Substitutions in a minibinder against an Aha1-like domain protein

The target was Activator of Hsp90 ATPase homologue 1/2-like C-terminal domain-containing protein.

Target sequence: MVDQSTRLPDLSARPHELSVERVMTAPASLLYAALTRGFDIWLAAPDSVRMRPEVGEPFYFETEFEGKRNPHYGRFLRLTPDREVEFTWVTAATEGAETVVRVELVKQPRGIRLRLAHAGFASAAVRDLHQQVWPRMLEQLDERISGEPNRA

Starting binder sequence: MKYLYELKIEFKYVKGGKSIDLKIDEKKIFSSLEEVKEFVRKEIEKNANDPEILKMYTVDVFDLPDEAAIAIMVGGQAGIYSVPKKEVK

Predicted complex (target, then binder):
Amino acid sequence: MVDQSTRLPDLSARPHELSVERVMTAPASLLYAALTRGFDIWLAAPDSVRMRPEVGEPFYFETEFEGKRNPHYGRFLRLTPDREVEFTWVTAATEGAETVVRVELVKQPRGIRLRLAHAGFASAAVRDLHQQVWPRMLEQLDERISGEPNRA
Amino acid sequence: MKYLYELKIEFKYVKGGKSIDLKIDEKKIFSSLEEVKEFVRKEIEKNANDPEILKMYTVDVFDLPDEAAIAIMVGGQAGIYSVPKKEVK
Repeated sequence: MVDQSTRLPDLSARPHELSVERVMTAPASLLYAALTRGFDIWLAAPDSVRMRPEVGEPFYFETEFEGKRNPHYGRFLRLTPDREVEFTWVTAATEGAETVVRVELVKQPRGIRLRLAHAGFASAAVRDLHQQVWPRMLEQLDERISGEPNRA
Repeated sequence: MKYLYELKIEFKYVKGGKSIDLKIDEKKIFSSLEEVKEFVRKEIEKNANDPEILKMYTVDVFDLPDEAAIAIMVGGQAGIYSVPKKEVK
């Protein structure tokens, strides 16, 4: 198999999904690196990331909120350098459901259009909570990897 | 190097007549995370009611400074567990 993907989880019993888009100012190569190796730059607590960008490889990291560490787990399903990252994602916030995130990076005349789909939520309520959070997460990603020095 | 691990794992899967109800509440000494992984795999095999579960599960382990992390997945459902550890002299 020369496909950089692995078998997708069966999401038919968990049909709730979302999508978001944002035009990013960071270049595609840095966005790709942050999404495959650099979760600690924009999302994860320092020293918590265990991640290697290979299809089928599991990854782990933690977020920290109000003094509590929250574990995150997944595995990479598809990796196309600078264009696409797809991975599973399991957290307490998904109630243990193995969800799937797919990110596409599309060149624009100005910037990079990041298209994100997140599928496999067990309920509409859980999906809606993630819909509310994703725009801020993507904004933080862009700020952290585009060299935050532009903020004077 | 040996560590005493505090394993508190509660994982339940029920779908289509297939089930596992895993409860681990033990303190054990292991010399490697591979041994921890294998212990958990054997517990899954003992607690699954259907051999088809054995074709659809994974266990992953991760080493962190003061604890291990264990992820268990069966048929698209997963549990993630922090497992405190202490070096044994």

All structures and effects on binding were computed predictions, presumably reasonable estimates, and none was measured.

(1) The first candidate introduced D60→T + A69→L + G76→R into the starting binder, the initial baseline. D60 had touched target P58, hydrogen-bonded to Y73 and formed a salt bridge with R75. Binder A69 had rested on target Y60, and loop residue G76 had shared a backbone hydrogen bond with target E98. The substitutions left the predicted hold far looser. No reliable binding mode emerged, so the cause could not be assigned.

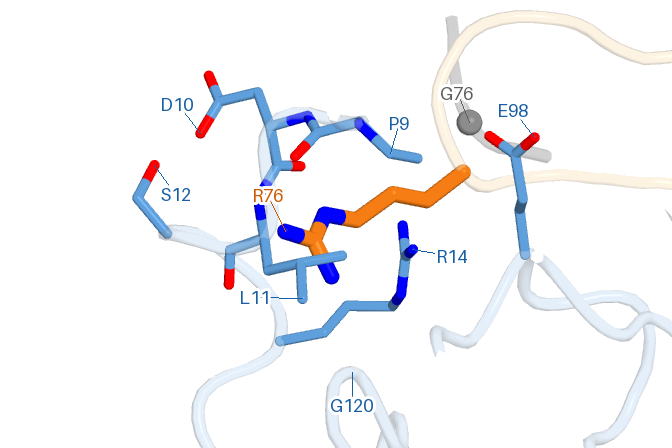
G76→R overlaid on the earlier pose near target R14 and E98, with the old side chain gray, the new one orange and target residues blue. Only one of the repeated predictions is pictured each time, with dashes for its possible hydrogen bonds; a bond that most other predictions lack is treated as absent in the text.

(2) L64→R + M73→G replaced a leucine lying against target R50 and Y60 and a methionine against target Y73 and E98. The computed call was far better, and this became the baseline. The binder shifted, with G73 making no lasting contact, while R64 kept target Y60 and formed a salt bridge with E62. The arginine may have offset repulsion between binder E67 and target E62, although neither substitution was tested alone.

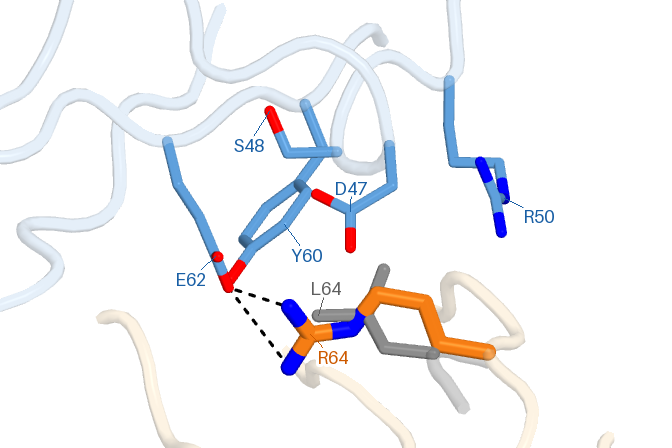
L64→R beside target R50, Y60 and E62.

(3) M56→Y + I80→V altered a helix residue grazing target R7 and a fifth-strand residue covering target P71, H72, Y73 and V90. The pair was predicted to make a far looser binder. Y56 only brushed target Q4, and V80 reached target Y60 but lost H72 and V90. Valine may have underfilled this largely nonpolar patch, though binder R64 also came near the like-charged target R69.

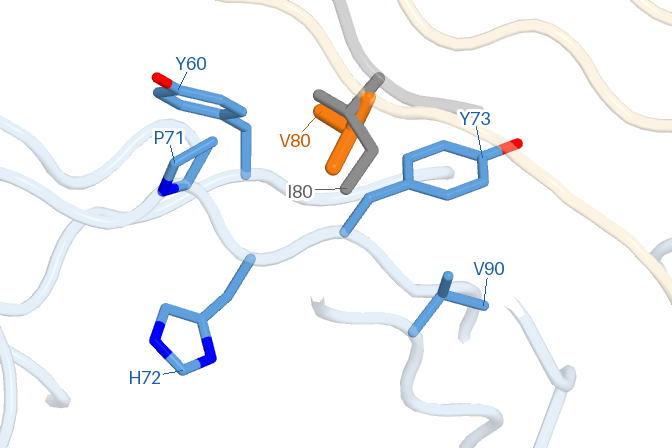
I80→V among target Y60, P71, H72, Y73 and V90.

(4) F62→V + R64→Y changed the third strand, where F62 had contacted target R50, P58, F59, Y60 and Y73, and R64 had engaged target Y60 and E62. The modelled hold was far looser than the baseline's. The binder could not be placed with confidence, plausibly because a broad aromatic contact and a salt bridge were removed together.

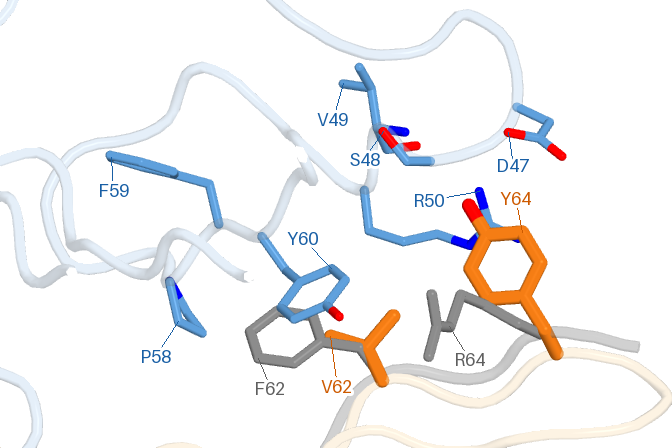
F62→V + R64→Y overlaid on the earlier pose near target R50, P58, F59 and Y60.

(5) G73→M + S82→I enlarged residues that had lacked stable target contacts. The prediction came out better, and the candidate became the baseline. M73 met target E98 and I82 met target P71, while binder R64 gained a hydrogen bond to the target's D47 backbone. Added packing may have outweighed the loss of contact between binder A78 and target Y73, and between binder I80 and target V90.

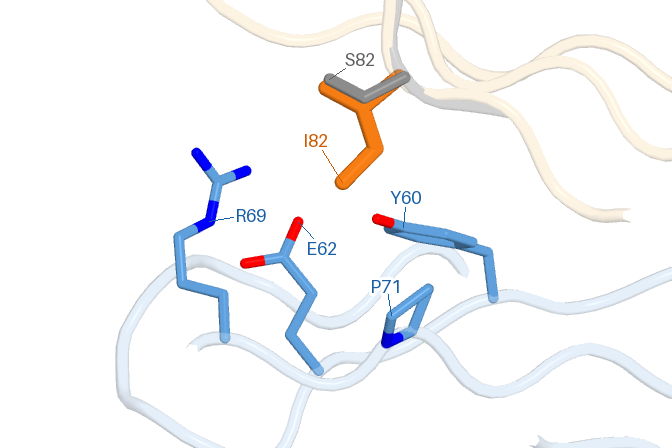
S82→I near target Y60, E62, R69 and P71.

(6) A71→P + Q77→W replaced an alanine facing target Y73 and a glutamine that had touched target G96 and hydrogen-bonded to the E95 backbone. The expected result was a far looser binder. No dependable complex was obtained. Proline, lacking a backbone amide hydrogen, may have disrupted the fourth strand, but the bulky tryptophan could also have contributed.

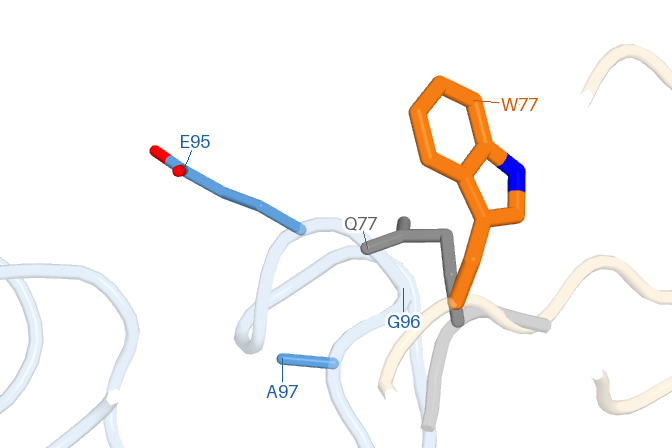
Q77→W overlaid on the earlier pose beside target E95, G96 and A97.

(7) The next candidate carried I20→L + R64→L + E67→H. I20 had made no lasting target contact. R64 had engaged target D47, S48 and E62 but lain near the positive R50 and R69, while binder E67 had paired with target R69 but lain near the negative E62. The predicted hold was tighter, and all the substitutions entered the baseline. L20 stayed off the interface, L64 settled against target S48, R50 and Y60, and H67 hydrogen-bonded to target E62 and R69. Relief of like-charge repulsion probably helped, and without binder E67 an arginine at 64 may have been unnecessary.

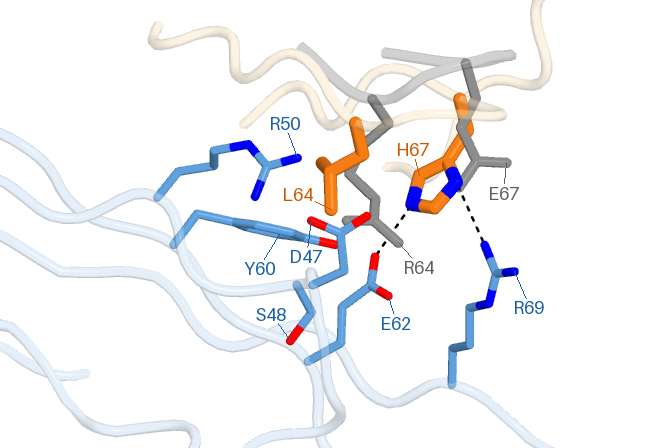
R64→L + E67→H with target S48, R50, Y60, E62 and R69.

(8) L64→H + A71→H replaced the leucine against target S48, R50 and Y60 and the alanine against target Y73. The computed call was far worse. Both histidines kept those partners, but binder Q77 and A78 lost their packing with target G96 and V90, respectively. The polar rings may have fitted poorly and disturbed the fifth strand.

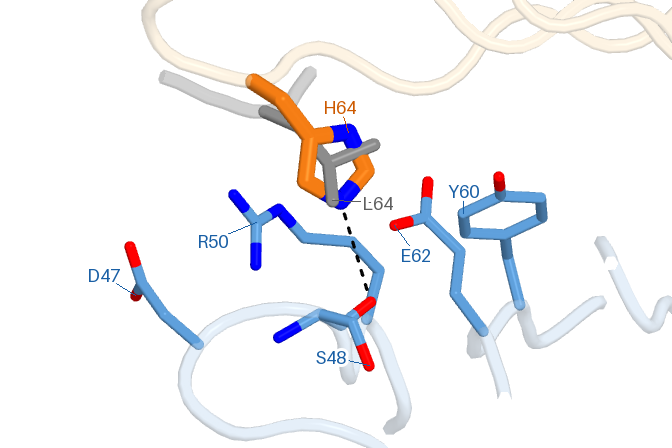
L64→H beside target S48, R50 and Y60.

(9) K55→R + F62→P + G76→K changed the phenylalanine spanning target R50, P58 to Y60 and Y73, along with K55 and G76, whose backbones had bonded to target Q4 and E98. The candidate was predicted to bind far more loosely. Its placement was uncertain. Proline would remove the aromatic ring and could distort the third strand, though its effect was not isolated.

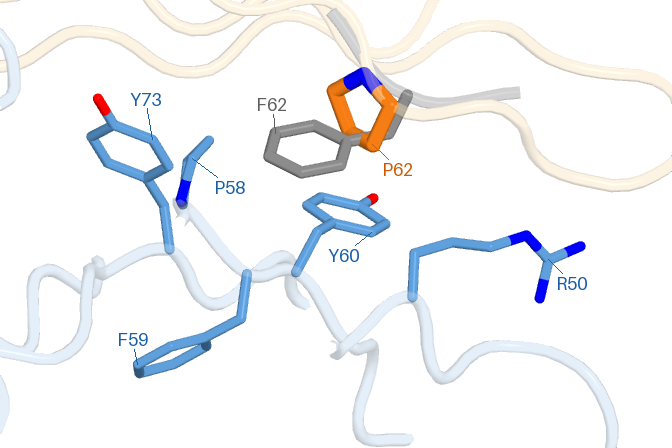
F62→P overlaid on the earlier pose near target P58, F59, Y60 and Y73.

(10) K55→N + Q77→R replaced the lysine bonded to target Q4 and the glutamine against target E95 and G96. The modelled hold stayed about as it was, and the baseline was retained. N55 lost target Q4, and R77 kept the bond to the target's E95 backbone without resting on G96. The lost contacts therefore seemed to contribute little.

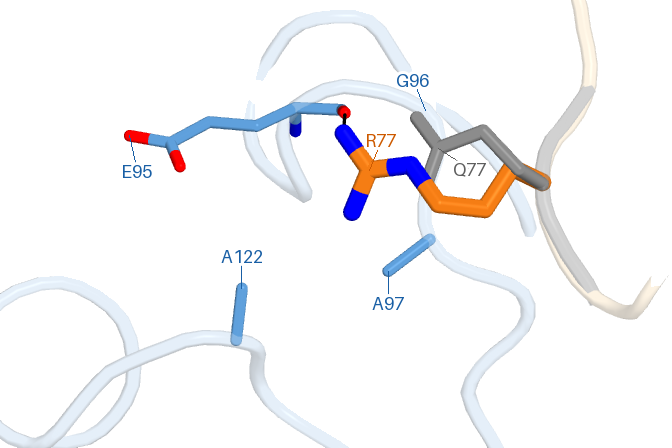
Q77→R near target E95, G96, A97 and A122.

(11) In R41→Q + M73→K + A78→Y, R41 had been off the interface, M73 had touched target E98, and A78 had met target V90 and shared a backbone bond with G96. The prediction came out worse. Q41 remained uninvolved, K73 only grazed target E98, and Y78 contacted target Y73 and V90 and hydrogen-bonded to E98. However, binder G76 and Q77 lost their bonds to the target backbone, suggesting that bulk at 78 displaced the adjoining loop.

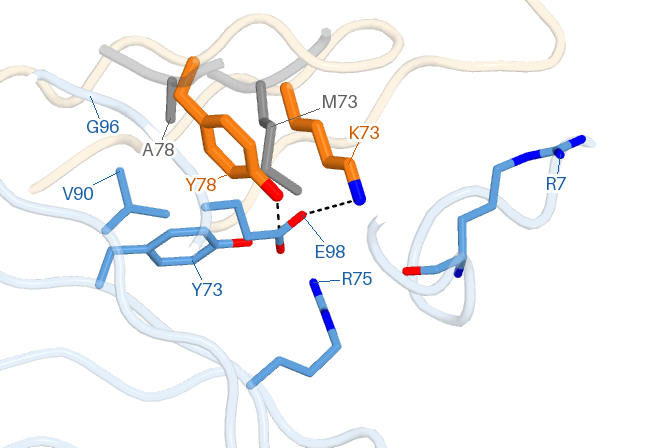
A78→Y + M73→K among target Y73, V90, G96 and E98.

(12) K55→Y + F62→V replaced the lysine at target Q4 and the phenylalanine across target R50, P58, F59, Y60 and Y73. The expected result was a looser binder. Y55 skimmed target V2 and Q4, V62 retained only target R50 and Y60, and binder D60 lost target P58. Because position 55 had tolerated asparagine, the missing phenylalanine ring was the likelier cause.

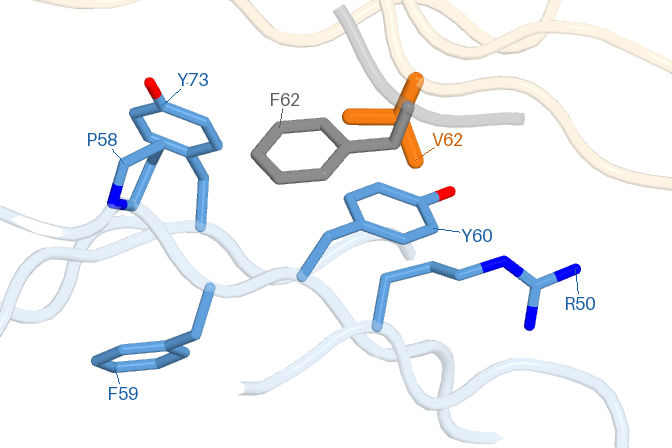
F62→V with target R50, P58, F59, Y60 and Y73.

(13) R41→K + K55→D + M56→L altered the helices, where R41 had lacked a target partner, K55 had bonded to target Q4 and M56 had brushed it. The predicted hold was essentially unchanged, and the baseline stood. None of the new residues made a lasting contact, again suggesting that the target's amino terminus mattered little.

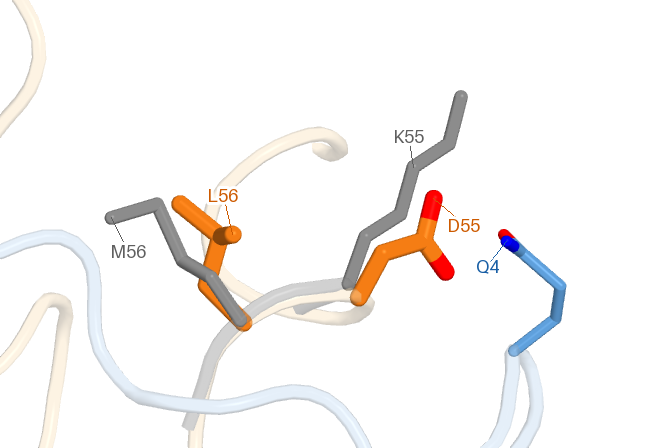
K55→D + M56→L near target Q4.

(14) In M56→L + G76→D + I82→R, M56 had grazed target Q4, G76 had bonded to the target's E98 backbone, and I82 had lightly met target Y60, E62, R69 and P71. The computed call was worse. L56 made no stable contact, D76 kept the backbone bond and added a salt bridge to target R14, and R82 paired with target E62. Binder Q77, however, lost target E95 and G96, and binder K55 lost target Q4. Replacing the flexible glycine may have strained the loop more than the new charge pairs could repay.

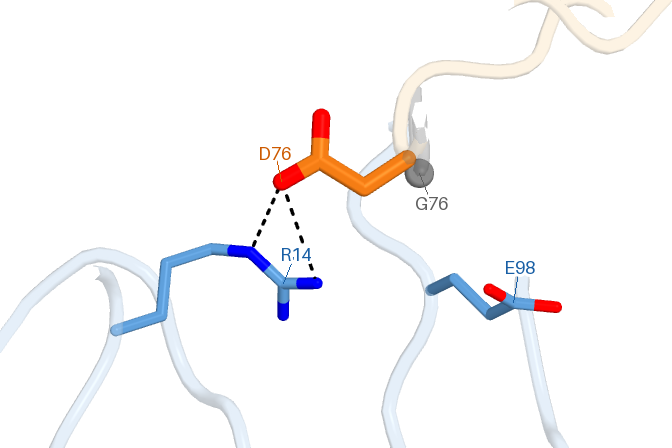
G76→D beside target R14 and E98.

(15) L64→Y + G76→I + A78→I enlarged the leucine at target S48, R50 and Y60, the glycine at target E98 and the alanine at target V90 and G96. The candidate was predicted to be a far looser binder. No trustworthy arrangement was found, so crowding by the larger side chains remained only a conjecture.

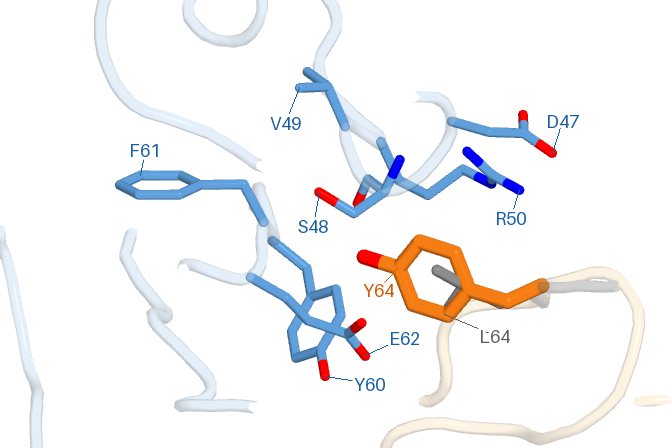
L64→Y overlaid on the earlier pose near target S48, R50, Y60 and E62.

(16) D21→N + N47→L + L54→D changed peripheral binder residues, of which only L54 had faintly touched the target, at V2. The modelled hold remained much the same, and the baseline was kept. D54 still grazed target V2, and binder K55 lost its bond to target Q4. These positions probably lay too far from the main interface to matter.

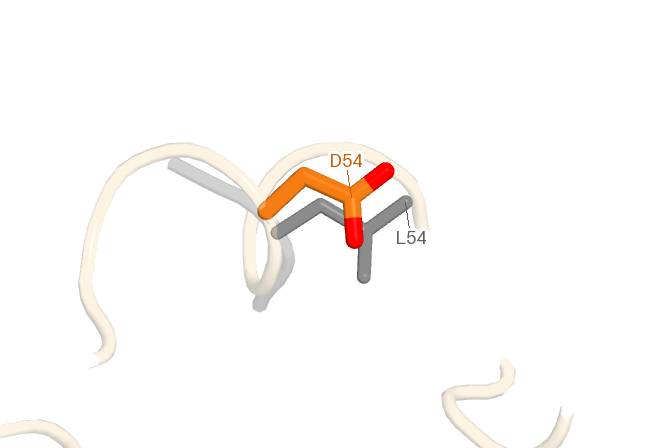
L54→D, with no target residue close enough to be drawn.

(17) K55→L + A78→R replaced the lysine bonded to target Q4 and the alanine against target V90 and G96. The prediction came out far worse. L55 lost contact, while R78 hydrogen-bonded to target Y73 and formed a salt bridge with E98. The bonds from binder positions 76, 77 and 78 to the target backbone disappeared, as did binder M73's contact with target E98. As with tyrosine, a large residue at 78 appeared to gain side-chain contacts at the expense of backbone pairing.

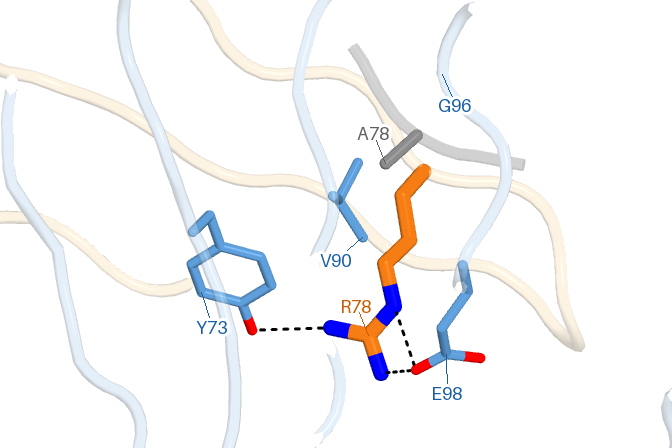
A78→R among target Y73, V90, G96 and E98.

(18) L54→N + I82→P replaced a leucine skimming target V2 and an isoleucine loosely touching target Y60, E62, R69 and P71. The binder was expected to be neither appreciably tighter nor looser, and the baseline stood. N54 lost contact and P82 brushed target Y60 and P71, while binder I80 gained target Y60 and binder K55 and L64 lost target Q4 and R50, respectively. Position 82 may have been peripheral enough to accept proline.

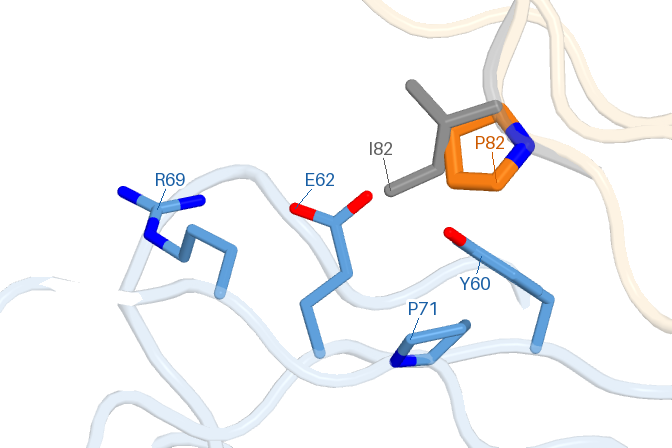
I82→P near target Y60, E62, R69 and P71.

The best design overall was candidate 7, which differed from the start by I20→L + E67→H + S82→I. It was predicted to bind far better than the start, with a confidently modelled interface.

Final binder sequence: MKYLYELKIEFKYVKGGKSLDLKIDEKKIFSSLEEVKEFVRKEIEKNANDPEILKMYTVDVFDLPDHAAIAIMVGGQAGIYIVPKKEVK

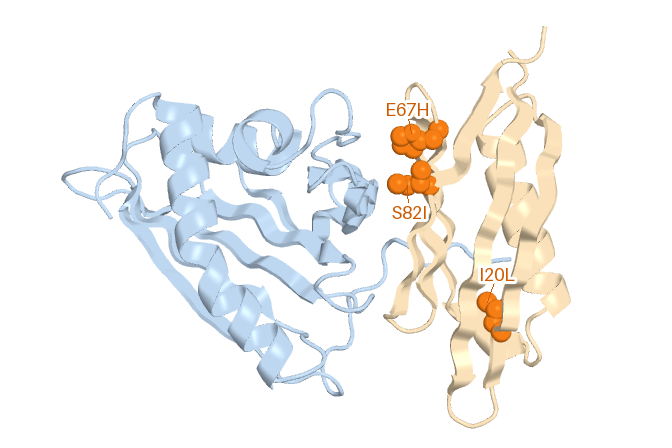
The final complex, with the target pale blue, the binder pale orange and side chains that differ from the start shown as orange spheres.

The predictions favored a binder whose third to fifth strands laid a mostly nonpolar face across target Y60 and Y73. That face had an aromatic F62, aliphatic L64 and I80, and small A69 and A71, with D60 hydrogen-bonding to target Y73 and M73 resting against target E98. Beside target E62 and R69, the preferred combination was L64 with a hydrogen-bonding H67. Small residues at binder G76 and A78, with glutamine or arginine at 77, preserved bonds to the backbone of the target's E95 to E98 loop.

The predictions disfavored removing the ring at binder position 62, shortening I80, placing histidine or tyrosine at 64, and enlarging 71, 76 or 78, even where new salt bridges formed. Helix positions 54 to 56 appeared comparatively permissive. Because every candidate combined substitutions, these preferences for individual positions remained inferences.